# Mutating a minibinder against a mycobacterial EthD domain protein

Target, an EthD domain-containing protein from Mycobacterium: MPHAIMLAFTQPTSPESEEAFNDWYSNKHIRDLVTIPGVIAATRYEIAHDVETLPGVGGPEQKYLAIYEIEGETDADLESFAETLRNALTDGTADISVHLDMTRLGASLCLPLTERLERAATTETSPA

Starting binder, 92 residues: SDEQEEEDNRTIAMFQRKAPEMSDDFRQMLEQLLALQAWKVAARAEAKRVGSPASIREFREAEFRFLVVKMAGKRMVARHEAAKAAGLPPPQ

Folding the sequences together gives this model.
């Protein structure tokens, strides 16, 4: 089974702060986050809002997404991680930037439901 | 609680008194903190009035976000005061 994940949807406080926000997030924040017990890996994404995925289907309003792979197999494990994360955000382990818009945050913890499915691994290469 | 709101008001008043000697980043943090305080106070009042699970969740959300920014601000002040006491330039 793949790891559980945390999705963090974020944006800067203003267009003027966006460069500083990205610099802090990419070079400091995700590195702080991977030091938190239970975090395995982190990757940042820019949400491609100028690309319409499906007609009329909305997505998150935030500009950026961070995906963290985390240890945990149950809701109780995820709750334990969430407590650790909340402590890290308040005690200075993972300090925040003034450029992060704290009024427009989204966060979710997710358990995997399937193994990782790969397209090419299932094609007709049977041994004779 | 009313006691926690009074304590938060004292912390914000202290931040406002120190803001002129602090960095631009601190003043920007304080603007965000004031916005979060306004949201938290309104959400608390709504949760008391309605008591729905949704209204309680909104209050808890605002409360946590306020706490994170408040604690960041306290650390900024502490670093500034430590540098000042040591005769060093204030941190950014």
């Amino acid at each position: 089974m793949p790891h559980a994940i945390m999705l963090a949807f974020t944006q800067p406080t203003s267009p003027e702060s966006e460069e500083a926000f990205n610099d802090w997030y990419s070079n400091k924040h995700i590195r702080d986050l991977v030091t938190i017990p239970g975090v395995i890996a982190a990757t940042r994404y820019e949400i491609a809002h100028d690309v319409e995925t499906l007609p009329g289907v909305g997505g998150p309003e935030q500009k950026y997404l961070a995906i963290y792979e985390i240890e945990g197999e149950t809701d109780a494990d995820l709750e334990s991680f969430a407590e650790t994360l909340r402590n890290a955000l308040t005690d200075g382990t993972a300090d925040i930037s003034v450029h992060l818009d704290m009024t427009r945050l989204g966060a979710s913890l997710c358990l995997p439901l399937t193994e990782r499915l790969e397209r090419a691994a299932t094609t007709e290469t049977s041994p004779a | 609680s009313d006691e926690q709101e009074e304590e938060d008001n004292r912390t914000i008043a202290m931040f406002q008194r120190k803001a002129p000697e602090m960095s631009d980043d601190f003043r920007q943090m304080l603007e965000q903190l004031l916005a979060l305080q306004a949201w938290k106070v309104a959400a608390r009042a709504e949760a008391k009035r309605v008591g729905s699970p949704a209204s309680i969740r909104e209050f808890r959300e605002a409360e946590f976000r306020f706490l994170v920014v408040k604690m960041a601000g306290k650390r900024m002040v502490a670093r500034h005061e430590a540098a000042k006491a040591a005769g060093l330039p204030p941190p950014q």

The site combines helical target residues, including R86, L89, T90 and M102, with loop residues such as I96, V98, L100 and L105. The binder's second helix brings D25, Q28 and Q32 to the area around V98, while its third helix covers the rest with side chains from F64 to R79. Every structure and binding outcome here comes from computation, not measurement.

Each mutant builds on the best design so far. Mutated positions always belong to the binder.

## Mutant 1

Does the binder hold the target more tightly with S to T at position 52 and R to L at position 65?

Prediction: Seemingly yes, and both mutations are kept. L65 lies against the target's M102 and L105 as arginine did, but gives up the hydrogen bonds to their backbone. Leucine plausibly suits these greasy neighbours, though loop position 52, which makes no steady contact, may also contribute.

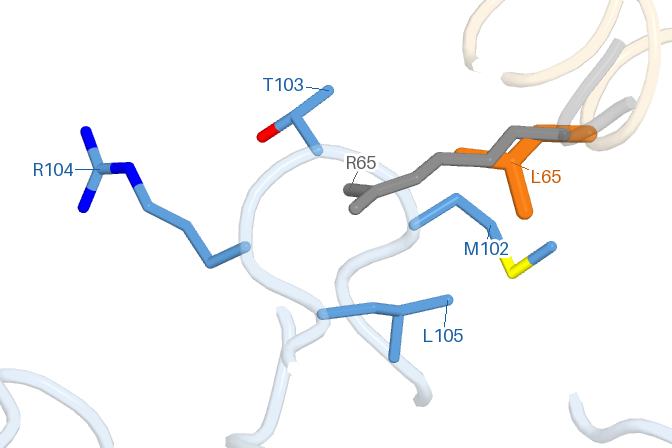
R to L at position 65 beside target M102 and L105, with the old side chain gray, the new one orange and target residues blue. In every panel, a dashed line is a polar contact in that particular model; the description keeps to bonds found in a majority of the models.

## Mutant 2

What would you expect from Q to A at position 28 and Q to R at position 32?

Prediction: Expect much weaker binding. Both glutamines hydrogen-bonded to the target's backbone, Q28 at V98 and Q32 at V98 and L100. Alanine loses contact, arginine only grazes the target, and the binder shifts. The loop's exposed backbone probably favors an amide partner.

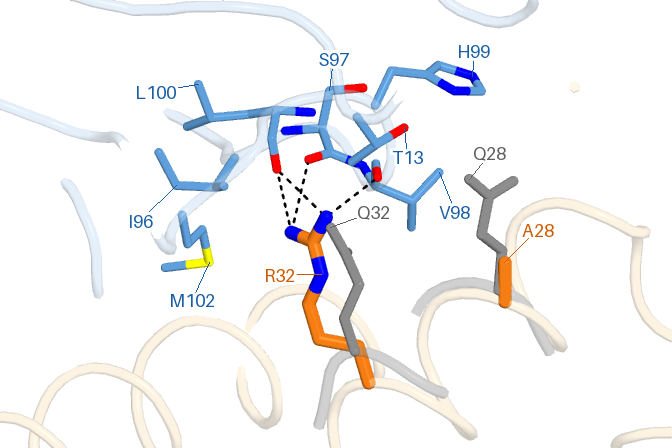
Q to A at position 28 and Q to R at position 32, near target T13, V98 and L100.

## Mutant 3

Does R to Y at position 75 raise, lower or preserve binding?

Prediction: It lowers it sharply. R75 hydrogen-bonded to the backbone of target T90 and rested against D91 and G92. With tyrosine, no reliable bound arrangement emerges. A rigid ring likely cannot replace arginine's long reach and hydrogen-bonding tip.

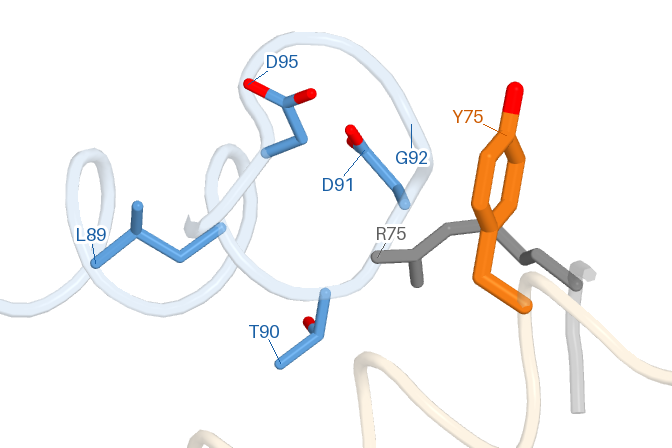
R to Y at position 75, near target T90, D91 and G92.

## Mutant 4

Do F to Y at position 64 and R to M at position 75 push affinity up or down?

Prediction: Far down. F64 lay against the target's R86 and L89, and R75 bonded to the T90 backbone, which methionine's side chain cannot do. The mutant's placement is too uncertain to read new contacts or divide the blame.

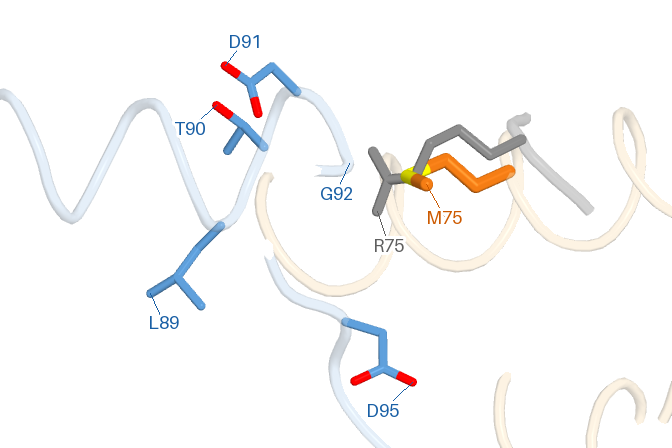
R to M at position 75, near target T90, D91 and G92.

## Mutant 5

Is the grip tighter with M to E at position 71 and A to H at position 72?

Prediction: It seems so, and both mutations carry forward. E71 leans on target T90 as methionine did, while H72 settles against I96, which alanine scarcely reached. The ring may fill spare room, but its effect cannot be separated from the glutamate's.

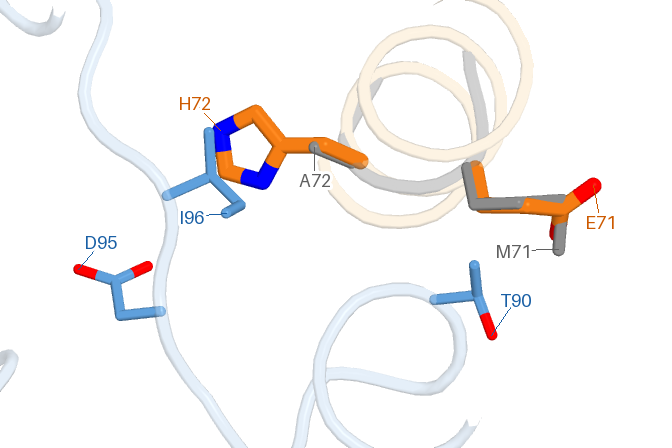
M to E at position 71 and A to H at position 72, near target T90 and I96.

## Mutant 6

What should follow from F to L at position 64 and L to A at position 67?

Prediction: Weaker binding, most likely. L64 still meets target R86 but no longer L89, and A67 loses leucine's contact with T90. Smaller side chains probably leave this target helix less well covered.

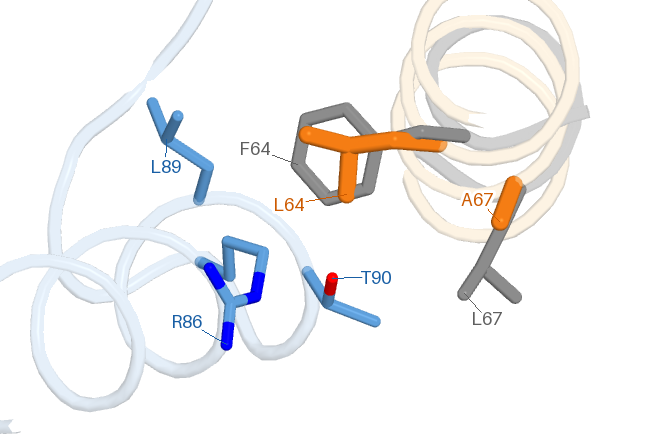
F to L at position 64 and L to A at position 67, beside target R86, L89 and T90.

## Mutant 7

Is binding raised, lowered or preserved by E to D at position 71 and H to N at position 72?

Prediction: Lowered, by a wide margin. The shorter D71 hardly reaches target T90, and N72 trades histidine's packing on I96 for a hydrogen bond to its backbone. The new bond apparently cannot repay the lost close fit.

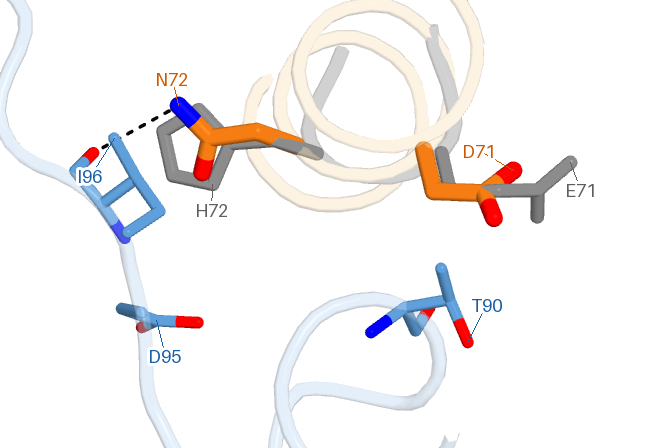
E to D at position 71 and H to N at position 72, beside target T90 and I96.

## Mutant 8

Which way does affinity move with F to D at position 64 and H to Y at position 72?

Prediction: Down. D64 forms a salt bridge with target R86 in place of packing on R86 and L89, while Y72 spreads beyond I96 onto D95 and V98. Losing the phenyl ring may outweigh these gains, or tyrosine may be too bulky.

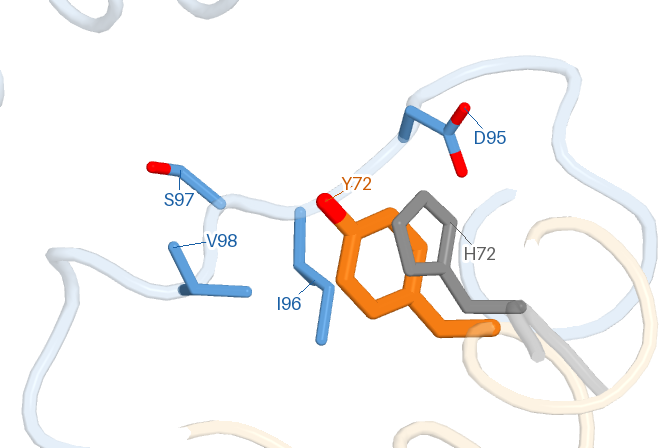
H to Y at position 72, beside target D95, I96 and V98.

## Mutant 9

Does the binder hold on better with E to L at position 61 and R to M at position 75?

Prediction: Seemingly not; its grip loosens greatly. Position 61 loses a faint touch on target L105. M75 keeps arginine's contacts with D91 and G92 but lacks its hydrogen bond to the T90 backbone. That loss is the likelier cause, consistent with the earlier replacements of R75.

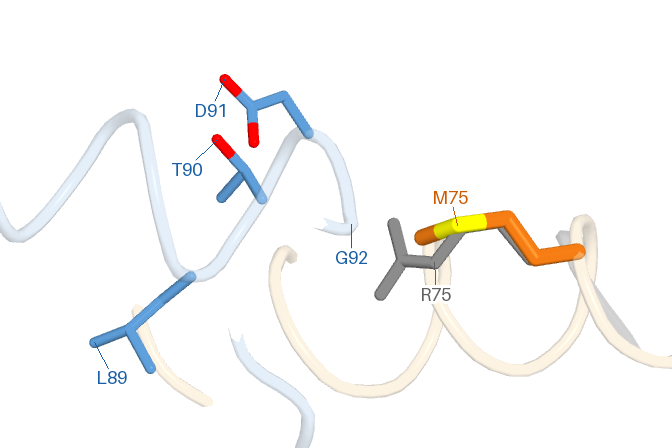
R to M at position 75, beside target T90, D91 and G92.

## Mutant 10

What would you expect from H to R at position 72?

Prediction: Expect weaker binding. Arginine gains a salt bridge with target D95 and a hydrogen bond to the I96 backbone, but gives up histidine's packing on I96. Binder Q32 also loses its bond to the V98 backbone. Exposed polar pairs compete with water, so they may be worth less than a snug ring.

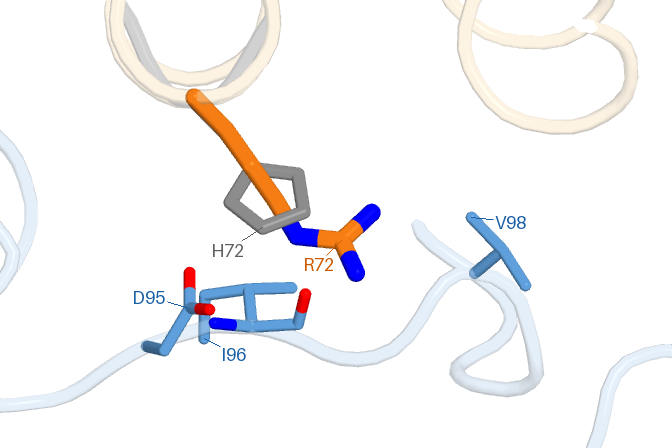
H to R at position 72, near target D95 and I96.

## Mutant 11

Does E to Q at position 5 raise, lower or preserve binding?

Prediction: It roughly preserves it, and the mutation is not kept. Neither side chain has steady target contact from this spot in the first helix, so removing the charge seems to matter little.

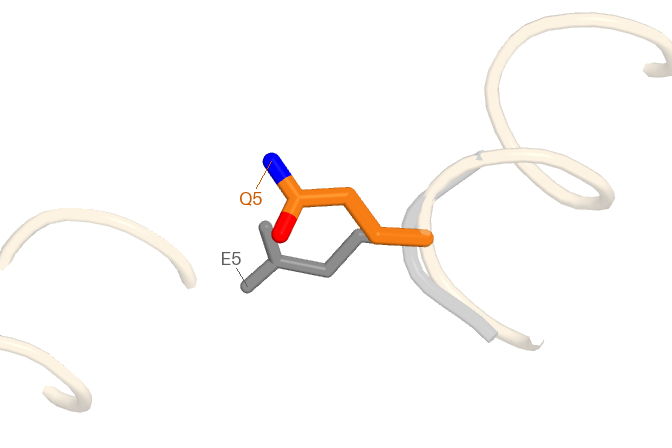
E to Q at position 5, with no target residue near enough to draw.

## Mutant 12

Do F to N at position 64 and L to Y at position 65 send affinity up or down?

Prediction: Steeply down. N64 only brushes target R86 and leaves L89, whereas Y65 retains leucine's contacts with M102 and L105. Lost hydrophobic cover at 64 is a plausible cause, though tyrosine may also fit poorly.

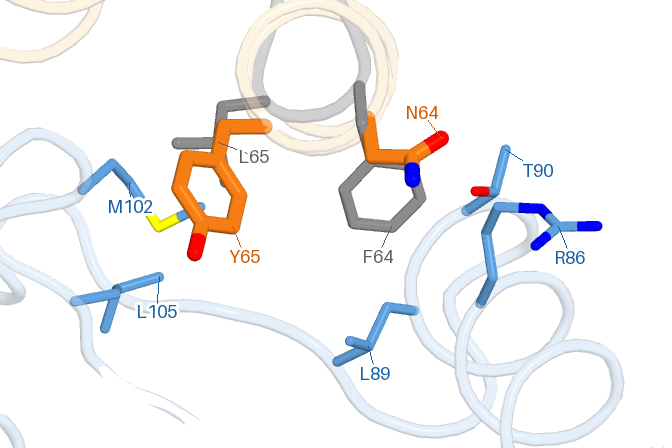
F to N at position 64 and L to Y at position 65, near target R86, L89, M102 and L105.

## Mutant 13

Does L to K at position 65 tighten the hold on the target?

Prediction: Seemingly yes, and this becomes the best design so far. Like leucine, lysine lies along target M102 and L105, and it adds hydrogen bonds to the backbone of both. Binder Q32 also regains a bond to the M102 backbone. A greasy stem with a polar tip seems to suit this spot. The starting arginine made the same contacts, however, so they do not explain why lysine would be preferable to it.

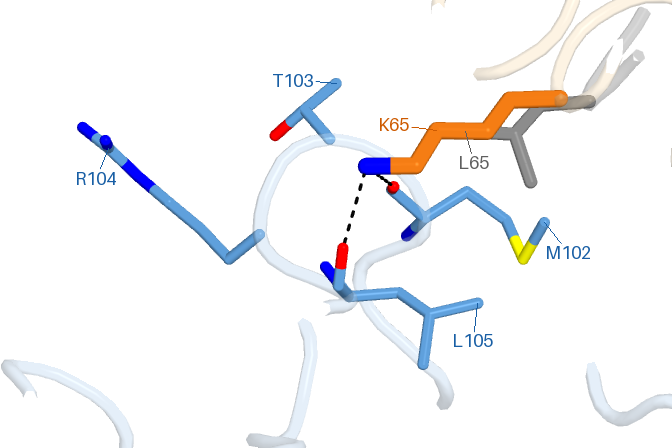
L to K at position 65, beside target M102 and L105.

## Mutant 14

What should come of D to N at position 25 and Q to F at position 32?

Prediction: Much weaker binding, probably. N25 touches target V98 as aspartate did. F32 rests on M102 and T103 but cannot make glutamine's hydrogen bonds to the backbone of V98, L100 and M102, the likeliest source of the drop. Binder K65 also loses hold of L105.

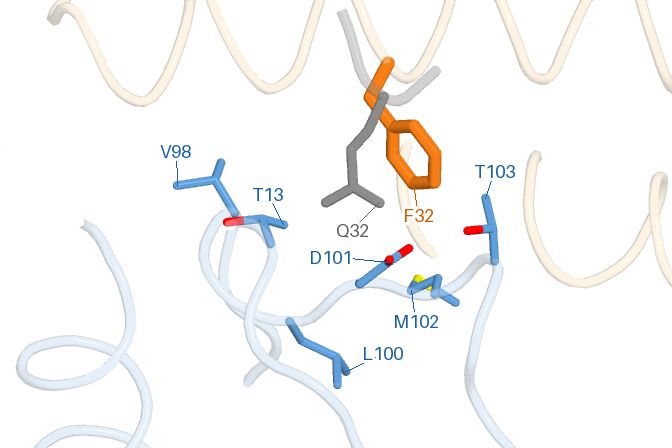
Q to F at position 32, near target V98, L100, M102 and T103.

## Mutant 15

Is binding raised, lowered or preserved by E to Q at position 5 and E to D at position 61?

Prediction: More or less preserved, and neither mutation is adopted. Position 5 still has no steady contact, and the shorter D61 loses a glancing touch on target L105 that appears dispensable.

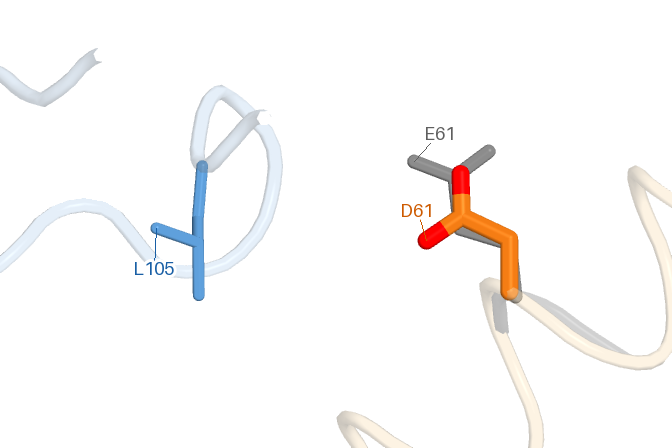
E to D at position 61, near target L105.

## Mutant 16

Where does affinity go with L to V at position 36 and H to R at position 72?

Prediction: Well down. L36 skimmed target M102 and T103, and valine skims only M102. R72 again pairs with D95 and bonds to the I96 backbone, this time keeping the packing on I96, so lost packing cannot be arginine's whole story. Binder Q32 loses its bond to M102, which may contribute.

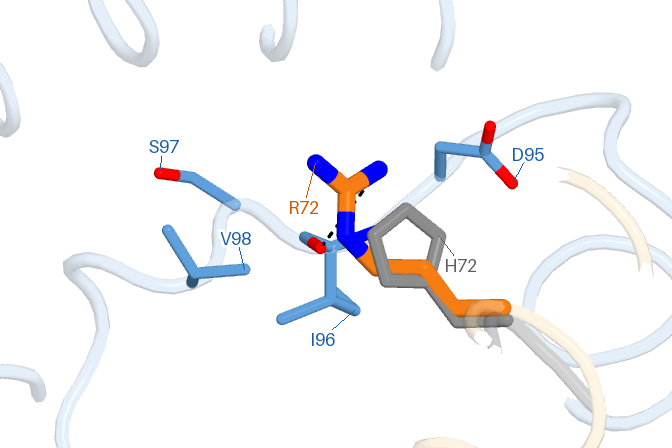
H to R at position 72, beside target D95 and I96.

## Mutant 17

Is the grip firmer with K to F at position 65 and V to T at position 68?

Prediction: Seemingly not; it slackens considerably. F65 covers target M102 and L105 without lysine's backbone hydrogen bonds. T68 keeps valine's contact with I96 but exchanges M102 for L89, bringing a hydroxyl among hydrophobic side chains. Either change could be costly.

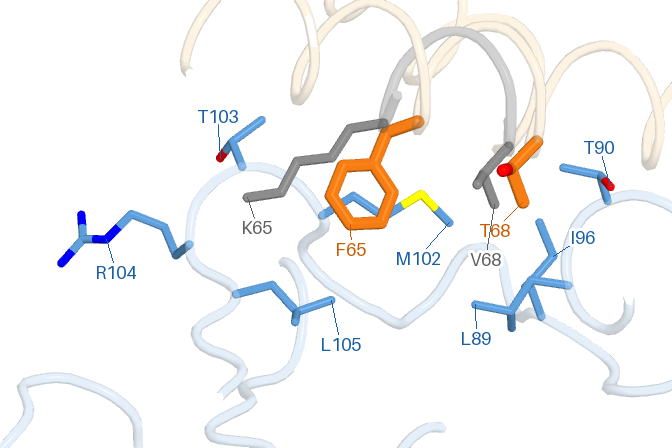
K to F at position 65 and V to T at position 68, near target L89, I96, M102 and L105.

## Mutant 18

What would you expect from L to Y at position 36 and L to A at position 67?

Prediction: Expect far weaker binding. Y36, like leucine, only grazes target M102 and T103, and A67 draws back from T90. Binder Q32 loses its backbone bonds to L100 and M102, and K65 its bond to L105, perhaps because tyrosine's bulk disturbs its neighbours.

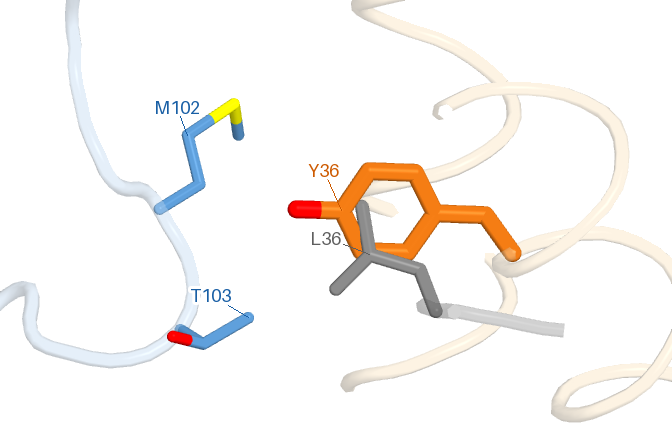
L to Y at position 36, near target M102 and T103.

## What does this target want from a binder?

The best design overall is mutant 13, which carries T52, K65, E71 and H72. Its modelled interface is confident, and it is predicted to bind far better than the start.

Its sequence: SDEQEEEDNRTIAMFQRKAPEMSDDFRQMLEQLLALQAWKVAARAEAKRVGTPASIREFREAEFKFLVVKEHGKRMVARHEAAKAAGLPPPQ

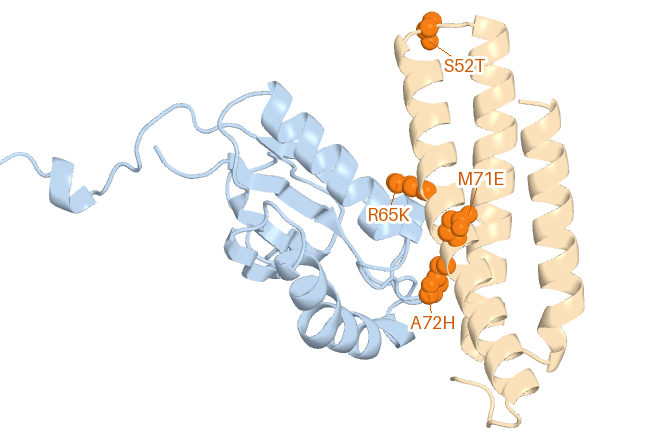
The final complex, with the target pale blue, the binder pale orange and side chains that differ from the start as orange spheres.

The predictions favor flexible hydrogen-bond donors that reach the target's exposed backbone: Q32 for V98, L100 and M102, K65 for M102 and L105, and R75 for T90. Between these they favor hydrophobic cover, with F64 on R86 and L89, L67 on T90, and V68 and V69 on M102. The binder's D25 and Q28 flank V98, and H72, introduced together with E71, rests on I96. Positions 5 and 61 appear to offer little.

The predictions disfavor replacing Q32 or R75, shrinking F64 or L67, and placing an aromatic ring at 65, although most of that evidence comes from paired mutations. Be wary, too, of swapping a well-fitting ring for a salt bridge: mutants that paired position 64 with target R86, or position 72 with D95, were all predicted to bind more weakly.